The target is a DUF1311 domain-containing protein from Rhodanobacteraceae, and the binder is a nanobody (VHH).

Target sequence: MDNAQSQAAMDECASKSLAAADKELNQVYQQVLAKYASDKVFTAKLRTAQKAWVAFRDAELEARYPASDKGLQYGSVYPMCADNELEAMTRKRIEELRAWLKGTQEGDVCAGSYQSNS

Starting nanobody: QLQLVESGGGLVQAGGSLRLSCTASGSTGSMGWFRQGPGKEREFVAYISSTGGSTYYADSVKGRFTISRDNAKNTLYLQMNSLKSEDTAVYYCAAAGVGSGDLLVWGKGTRVTVSS

Computed backbone of the complex, before any changes:
């Protein structure tokens, strides 16, 4: 591989990594909605929060790489860097959503909408 | 400027194991290992995402090599088990840089020789 081919290999891995994170996010999100289906107020507010999070993620990436011609300004590594950033934000959101699946122990005074483990 | 320094190369018998390290001078994005055997072109070996959440391997090393990272130490690892003579190469660490016009940042390489 020359340097361009090595860059392309890293770009493909980054794209696959983001696709895997997106798939996992959708799976976890649907699991939370299913587990909490009887709590209509919570699930409605979670859907609103998730929409806001998607908008935030996309805007955060644009703030990091604001140029209109990203290839010209940021070079050939931009696709990989963008995918790395999107994956990182997405995996953080996955863990935030997993908190509703994990729930909390009985007696947690800050439980809010989390279901009890017991 | 980001600098990468590989270590851990050496001479090992076929069937043996070796662990490579790559220390970065600062935070990095995704990282990878590449290698160049005698008279061969450089080839992809393994990739790890910036968080460590995703890994990918070349078919020739799947099941034998494990990539990992410790972001607190800015260090990338390659655990190489069941080594074969075909694994003889200079191994290079690569990292995603950030900035206009930047390409992958490369280390100087570390030599691995697998004797039969």
């Amino acid at each position: 591989m020359d340097n361009a081919q090595s860059q392309a290999a890293m770009d493909e891995c980054a794209s696959k990594s983001l696709a895997a994170a997106d798939k996992e996010l959708n799976q976890v999100y649907q699991q939370v909605l299913a587990k909490y289906a009887s709590d209509k107020v919570f699930t409605a507010k979670l859907r609103t929060a998730q929409k806001a999070w998607v908008a935030f993620r996309d805007a955060e990436l644009e703030a990091r790489y604001p140029a209109s011609d990203k290839g010209l300004q940021y070079g050939s590594v931009y696709p990989m860097c963008a995918d790395n950033e999107l994956e990182a934000m997405t995996r953080k959101r996955i863990e935030e959503l997993r908190a509703w699946l994990k729930g909390t122990q009985e007696g947690d005074v800050c439980a809010g909408s989390y279901q009890s483990n017991s | 400027q980001l600098q990468l320094v590989e270590s851990g190369g050496g001479l090992v018998q076929a069937g043996g194991s070796l662990r490579l390290s790559c220390t970065a001078s600062g935070s990095t994005g995704s990282m990878g290992w590449f290698r160049q055997g005698p008279g061969k072109e450089r080839e992809f070996v393994a990739y790890i995402s910036s968080t460590g959440g995703s890994t990918y391997y070349a078919d020739s090393v799947k099941g034998r090599f494990t990539i990992s990272r410790d972001n607190a130490k800015n260090t990338l690892y390659l655990q190489m088990n069941s080594l074969k003579s075909e694994d003889t190469a200079v191994y290079y660490c690569a990292a995603a840089g950030v900035g206009s016009g930047d390409l992958l940042v490369w280390g100087k390489g570390t030599r691995v020789t697998v004797s039969s």

The site is mostly helical. One side runs from the target's Met1 through Met10 and Cys13 to Ser17; the other runs from Ser76 through Met80, Asn84 and Glu87 to Arg91. Numbering is sequential along each chain and follows no antibody scheme. All structures and binding effects here come from prediction, not measurement.

## Design 1: G29S/S54G

Q: After G29S/S54G, how well does this nanobody bind?

A: Probably better than before, so it becomes the current lead. Binder Ser54 rests against target Ser17 and hydrogen-bonds to Glu87 and Arg91; glycine offers only a backbone bond to Glu87. Binder position 29 grazes target Asn84 either way. Elsewhere, the binder's Ser50 backbone gains a bond to Asn84, while contacts with target Ser6 and Met80 drop away. Glycine may let the loop settle differently, but neither edit can be credited alone.

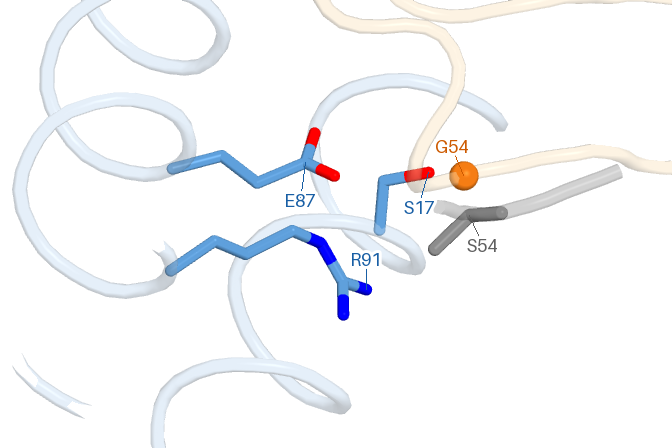
S54G beside target Ser17, Glu87 and Arg91, with the old side chain gray, the new residue orange and the target's residues blue. Each close-up shows one of several predicted models, with close polar atoms joined by dashes; a bond that most other predictions lack is treated as absent in the text.

## Design 2: S30Y/S50K/G101N/L103F

Q: What's the verdict on S30Y/S50K/G101N/L103F?

A: Unfavourable, with weaker predicted binding. Binder Tyr30 reaches target Met10, Ala14, Met80 and Asn84 and bonds to Asp11, but binder Lys50 brings a positive charge near target Arg64. The binder's Arg42 and Phe44 also lose contacts at the target's N-terminus. Repulsion or crowding may outweigh the added packing.

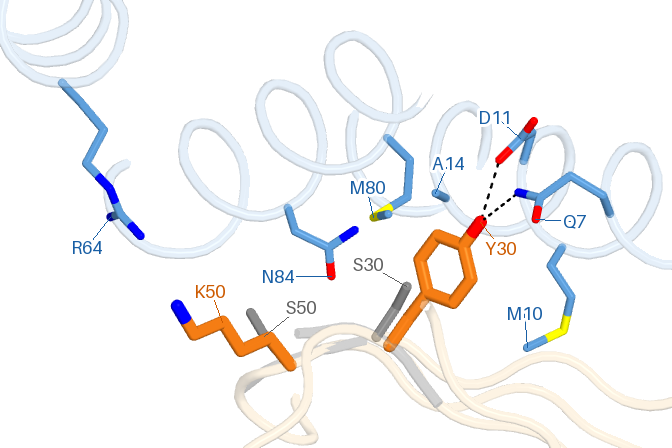
S30Y/S50K with target Met10, Asp11, Arg64, Met80 and Asn84.

## Design 3: S30I/T55P

Q: Does S30I/T55P compromise binding?

A: Yes, modelled binding is compromised. Binder Ile30 leans on target Val77 and Met80, where serine made only light contacts, and binder Asp102 loses its backbone bond to target Ser76. Binder position 55 has no lasting contact before or after, although proline could strain the backbone. Either edit may be responsible.

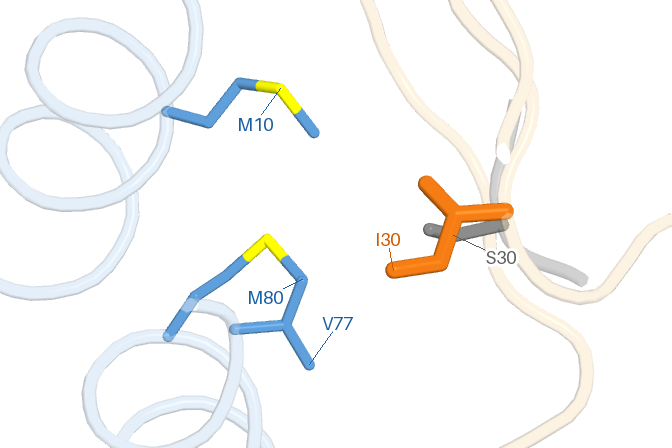
S30I near target Met10, Val77 and Met80, with the old binder laid onto the new pose.

## Design 4: S30R

Q: Does S30R confer improved recognition of the target?

A: No, predicted recognition worsens sharply. Binder Arg30 forms a salt bridge with target Asp11 and lies against Met10, Ala14 and Met80, far more than serine offers. Yet binder Tyr47 and Ser50 both lose their hydrogen bonds to target Asn84. The long side chain seems to disturb its neighbours more than a salt bridge can repay.

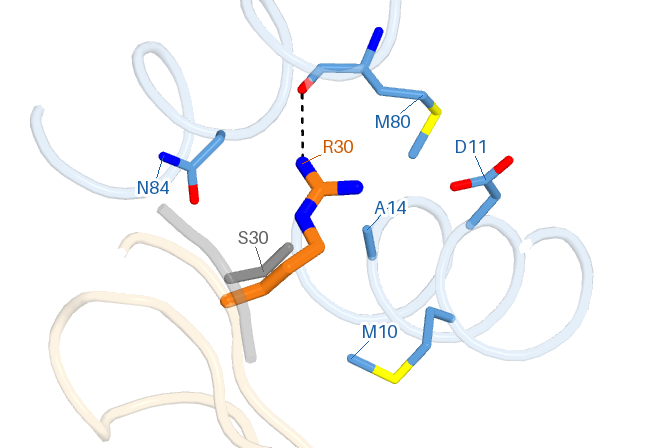
S30R among target Met10, Asp11, Ala14, Met80 and Asn84.

## Design 5: S49Y

Q: After S49Y, how well does the nanobody bind?

A: Probably far less well. Binder Ser49 hydrogen-bonds to target Glu87, whereas the tyrosine variant cannot be placed reliably on the target. Tyrosine keeps a hydroxyl but carries it much farther from the backbone, on a ring that may not fit.

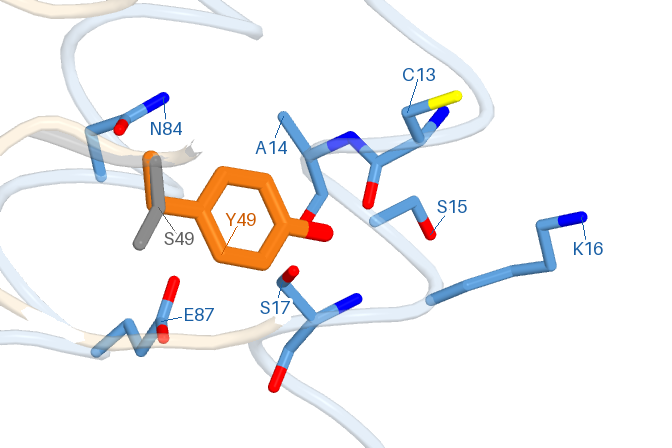
S49Y laid onto the earlier pose, near target Cys13, Ser17, Asn84 and Glu87.

## Design 6: D102M

Q: What's the verdict on D102M?

A: Neutral. Predicted binding is essentially unchanged, and the current lead stays. Binder Asp102 bonds to target Ser76 through its backbone; methionine loses that bond and merely brushes target Val77. Neither the bond nor the negative charge appears essential.

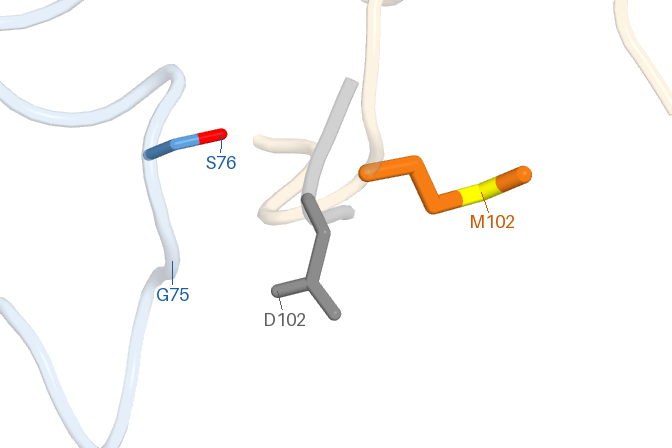
D102M beside target Gly75 and Ser76.

## Design 7: G32L/T51N

Q: Does G32L/T51N compromise binding?

A: Yes, severely, according to the prediction. In the current lead, binder Gly32 just reaches target Met10, and binder Thr51 rests on target Ala88. The variant has no dependable pose, so its contacts cannot explain the loss. Leucine may overfill the space by Met10, or asparagine may suit the nonpolar Ala88 poorly.

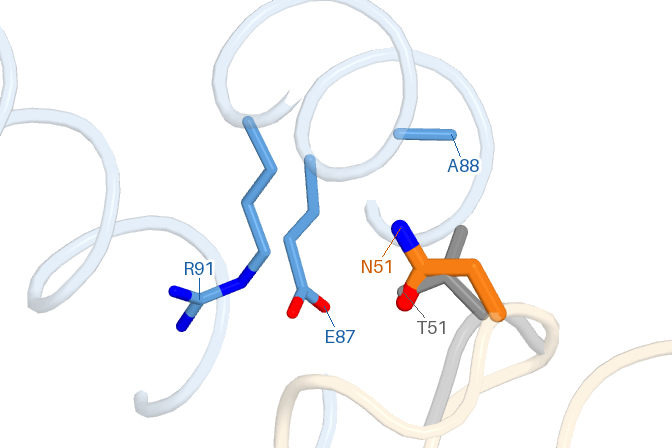
T51N laid onto the earlier pose, near target Glu87, Ala88 and Arg91.

## Design 8: L103G

Q: Does L103G confer improved recognition of the target?

A: Yes, predicted recognition improves greatly, and this becomes the current lead. Binder position 103 only skims target Gln7, Ser76 and Val77 with either residue. The changes lie elsewhere: binder Leu104 regains target Met80 and binder Arg42 regains its bond to target Ser6, while binder Asp102 releases Ser76. Removing a little-used side chain plausibly frees the loop to seat its neighbour better.

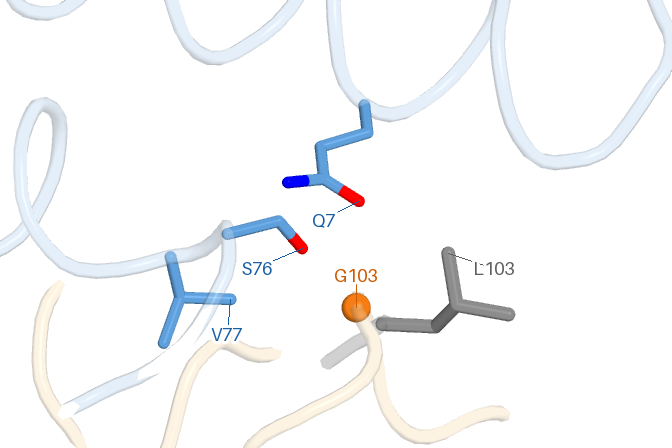
L103G beside target Gln7, Ser76 and Val77.

## Design 9: S30T

Q: After S30T, how well does the nanobody bind?

A: Probably about as well as before, so the edit is not kept. Binder Thr30 retains serine's contact with target Met80 and adds Asn84. Binder Ser29 gains a bond to Asn84, but binder Tyr47 loses its own, and binder Gly54 lets go of target Glu87. The exchanges appear to cancel.

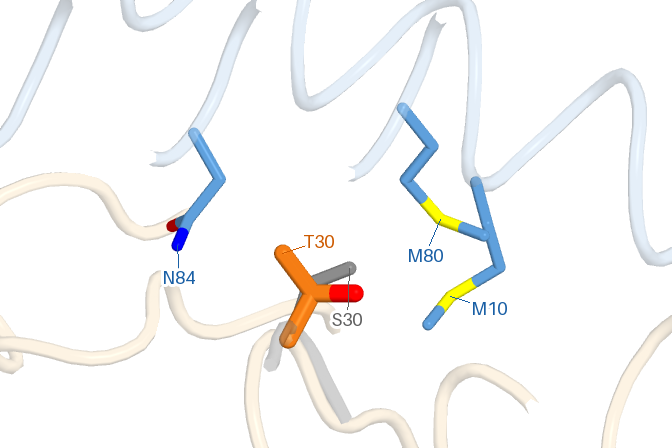
S30T with target Met10, Met80 and Asn84.

## Design 10: G32A

Q: What's the verdict on G32A?

A: Neutral in the prediction, leaving the current lead in place. The added methyl turns a glancing contact with target Met10 into real packing. Meanwhile, binder Gly54 loses target Glu87 and binder Leu104 loses target Met80. There seems to be room for alanine, but no net reward.

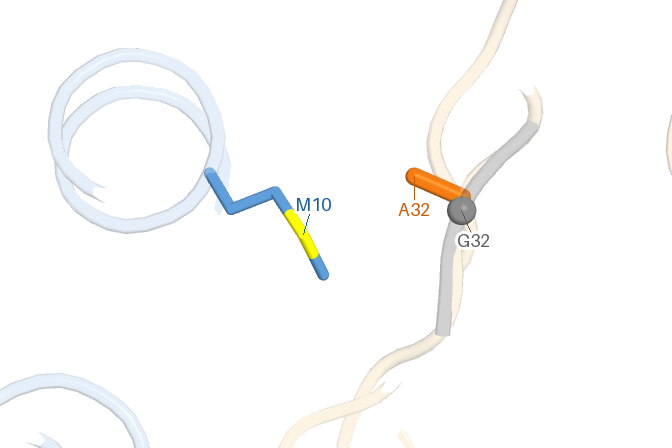
G32A beside target Met10.

## Design 11: Y56T/A94Y/G101L/L104Q

Q: Does Y56T/A94Y/G101L/L104Q compromise binding?

A: Yes, computed binding is far weaker, and no reliable complex emerges. The edits remove two broad contacts: binder Tyr56 on target Cys13, Lys16 and Ser17, and binder Leu104 on target Ser6, Gln7, Met10 and Met80. They also add bulk at binder Ala94, near Met10, and binder Gly101, whose backbone bonds to target Ser76. Any of these could contribute.

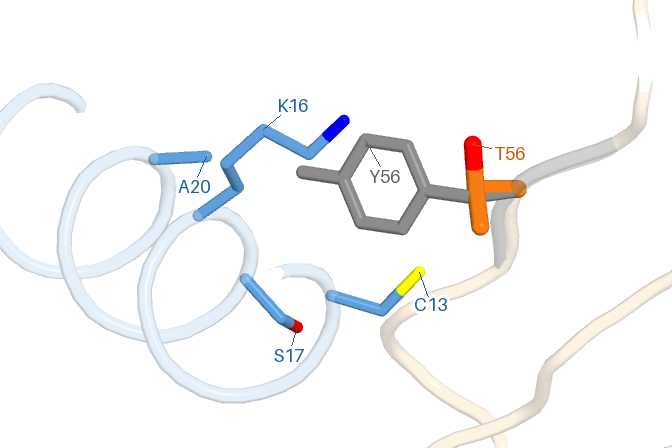
Y56T laid onto the earlier pose, near target Cys13, Lys16, Ser17 and Ala20.

## Design 12: Y47M/T51G

Q: Does Y47M/T51G confer improved recognition of the target?

A: No, modelled recognition is much worse. Binder Met47 still covers target Met10, Cys13 and Ala14, but lacks tyrosine's hydrogen bond to Asn84. Binder Gly51 gives up target Ala88, and binder Ser50 also detaches from Asn84. The edits are not separated, but hydrophobic coverage alone seems insufficient here.

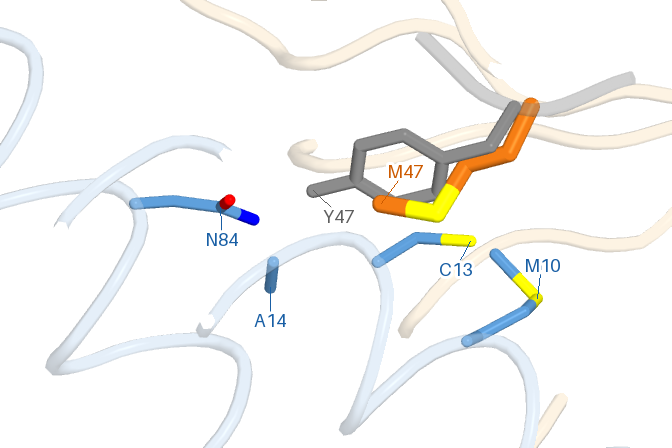
Y47M with target Met10, Cys13, Ala14 and Asn84.

## Design 13: T51I/Y56W

Q: After T51I/Y56W, how well does the nanobody bind?

A: Probably about as well, and the current lead stands. Binder Ile51 keeps target Ala88 and adds Arg91. Binder Trp56 lies on target Cys13 and Lys16, replacing tyrosine's bonds to the Lys16 and Ser17 backbone with bonds to Ser17 and the Cys13 backbone. Another aromatic hydrogen-bond donor can apparently do the same job.

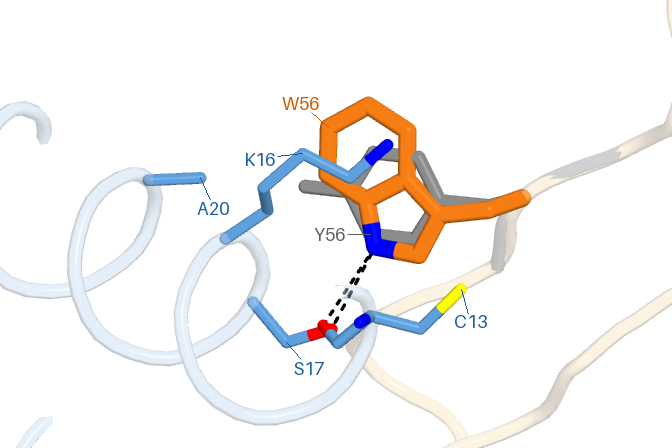
Y56W against target Cys13, Lys16, Ser17 and Ala20.

## Design 14: Y47L/A96E

Q: What's the verdict on Y47L/A96E?

A: Strongly unfavourable, with much weaker predicted binding and no trustworthy pose. Leucine cannot reproduce the hydrogen bond from binder Tyr47 to target Asn84. Glutamate puts a charge where binder Ala96 meets the nonpolar target Val77 and Met80. Both are plausible costs, and their shares are unknown.

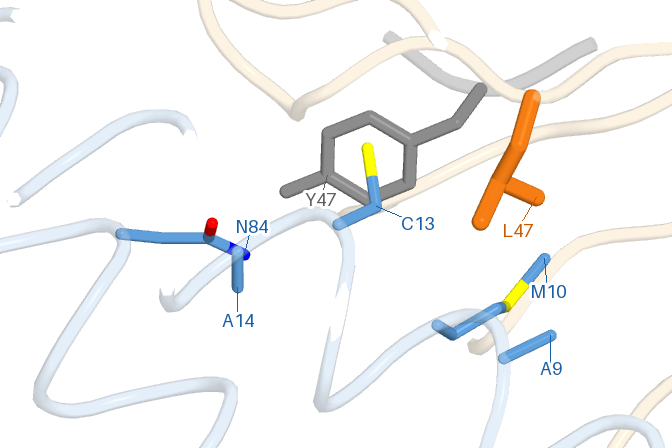
Y47L laid onto the earlier pose, near target Met10, Cys13, Ala14 and Asn84.

## Design 15: G103S/L104F

Q: Does G103S/L104F compromise binding?

A: Yes, binding is expected to weaken. Binder Phe104 keeps leucine's contacts with target Gln7, Met10 and Met80 but loses Ser6, and binder Ser103 grazes only target Val77. Binder Arg42 also loses Ser6, and binder Ala96 leaves Met80. A bulkier, less flexible loop may seat less well.

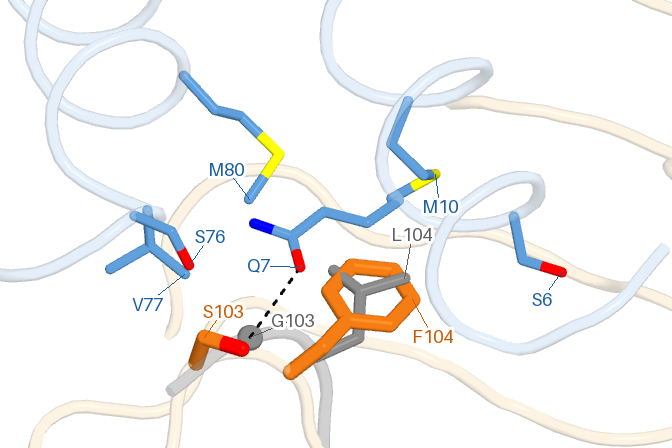
G103S/L104F with target Ser6, Gln7, Met10, Val77 and Met80.

## Design 16: S30G/S50L/G53K/S100Y

Q: Does S30G/S50L/G53K/S100Y confer improved recognition of the target?

A: Yes, predicted recognition improves, and all four edits enter the current lead. Binder Gly30 eases off target Met80, while binder Leu50 preserves the packing and backbone bond at target Asn84. Binder Lys53 lies against target Arg91 in place of a backbone bond, and binder Tyr100 finds no stable contact.

Unedited neighbours gain: binder Ser29 bonds to Asn84, and binder Thr51 to target Glu87, although binder Gly54 loses Glu87 and binder Leu104 loses Met80. The benefit may come from the loops resettling, with no single edit identifiable as the cause.

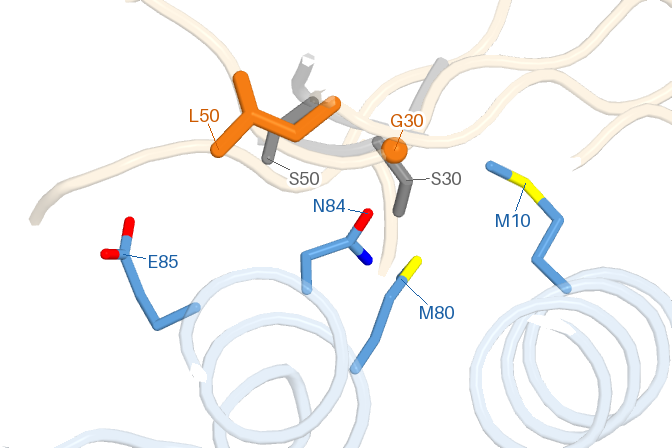
S30G/S50L with target Met10, Met80, Asn84 and Glu85.

## Design 17: G30A/D102P

Q: After G30A/D102P, how well does the nanobody bind?

A: Probably about as well as before, so neither edit is carried forward. Binder Ala30 and Leu104 pick up packing against target Met80, while binder Ser29 loses its bond to target Asn84. Binder Pro102, like the aspartate, only skirts target Ser76, which suggests a tolerant position at the edge.

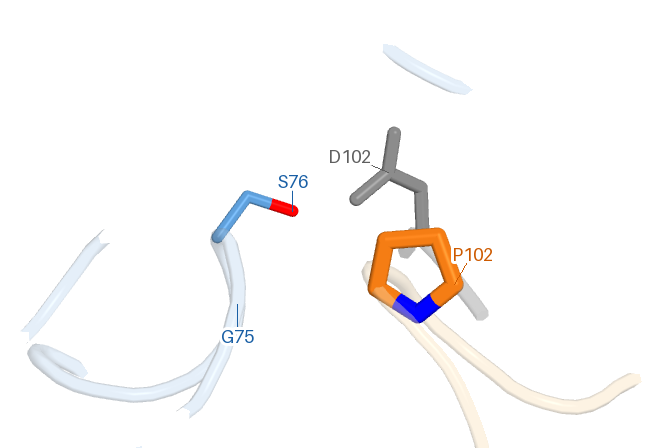
D102P beside target Gly75 and Ser76.

## Design 18: G30S/M31F/A96K/L104Q

Q: What's the verdict on G30S/M31F/A96K/L104Q?

A: Unfavourable, with far weaker computed binding. Binder Ser30 bonds to target Asn84, and binder Phe31, like methionine, hardly reaches target Met10. Binder Lys96 forms a salt bridge with target Asp11 but lies across nonpolar Val77 and Met80. Binder Gln104 bonds to the target's Ser6 backbone and abandons Met10.

Binder Arg42 also loses its bonds to target Asn3 and Ser6, and binder Phe44 leaves target Met1. Polar groups on a hydrophobic patch may cost more than their new bonds return.

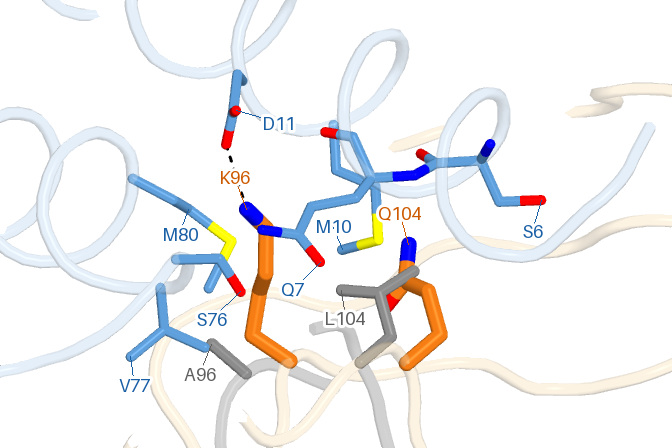
A96K/L104Q among target Ser6, Met10, Asp11, Val77 and Met80.

## Design 19: G32A/Y47D

Q: Does G32A/Y47D compromise binding?

A: Yes, predicted binding falls steeply, and the variant has no convincing placement. G32A alone is neutral in Design 10, so suspicion falls on Y47D. Aspartate would replace the ring covering target Met10, Cys13 and Ala14 with a charge, and is probably too short to reach Asn84.

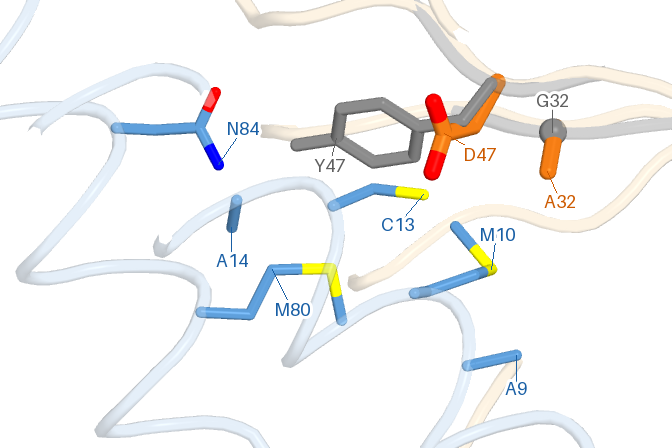
G32A/Y47D laid onto the earlier pose, near target Met10, Cys13, Ala14 and Asn84.

## The final design

Design 16 is the best overall, with a confidently modelled interface and far better predicted binding than the start. It carries G29S/S30G/S50L/G53K/S54G/S100Y/L103G.

Final sequence: QLQLVESGGGLVQAGGSLRLSCTASGSTSGMGWFRQGPGKEREFVAYISLTGKGTYYADSVKGRFTISRDNAKNTLYLQMNSLKSEDTAVYYCAAAGVGYGDGLVWGKGTRVTVSS

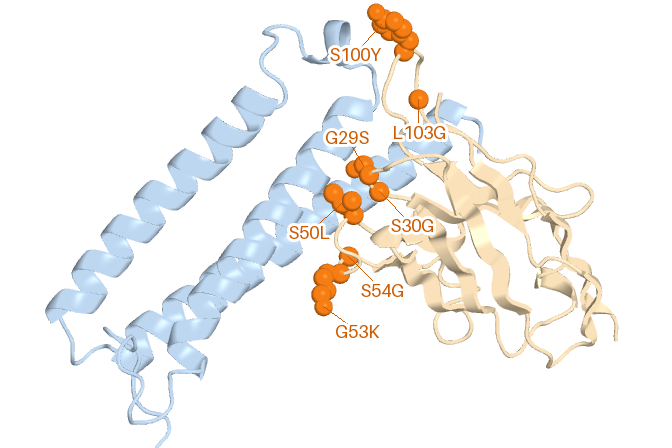
The final complex, target pale blue and binder pale orange, with side chains that differ from the start as orange spheres.

## What this target wants

The predictions favour aromatic hydrogen-bond donors at binder positions 47 and 56. Tyr47 covers target Met10, Cys13 and Ala14 while bonding to Asn84, and every design replacing it fares far worse, though each carries another edit. At 56, tyrosine or tryptophan appears to suit target Cys13, Lys16 and Ser17. The binder's Phe34, Arg42, Phe44 and Trp106 hold the target's N-terminal stretch, but no edit tests them.

Around target Asn84 and Glu87, the models favour small hydroxyl side chains at binder Ser29, Ser49 and Thr51, although isoleucine seems acceptable at 51. Near target Met10, Val77 and Met80, they favour a binder with small residues at 30 and 32, alanine at 96 and leucine at 104. Glycine at binder position 103 gives the clearest gain from a single edit, while 102 tolerates varied chemistry.

The predictions discourage bulk at binder positions 30 and 49 and, less certainly, bulk at 32, charge at 47 or 96, and glutamine at 104. They favour preserving the existing packing and hydrogen bonds over adding a salt bridge to target Asp11 at their expense.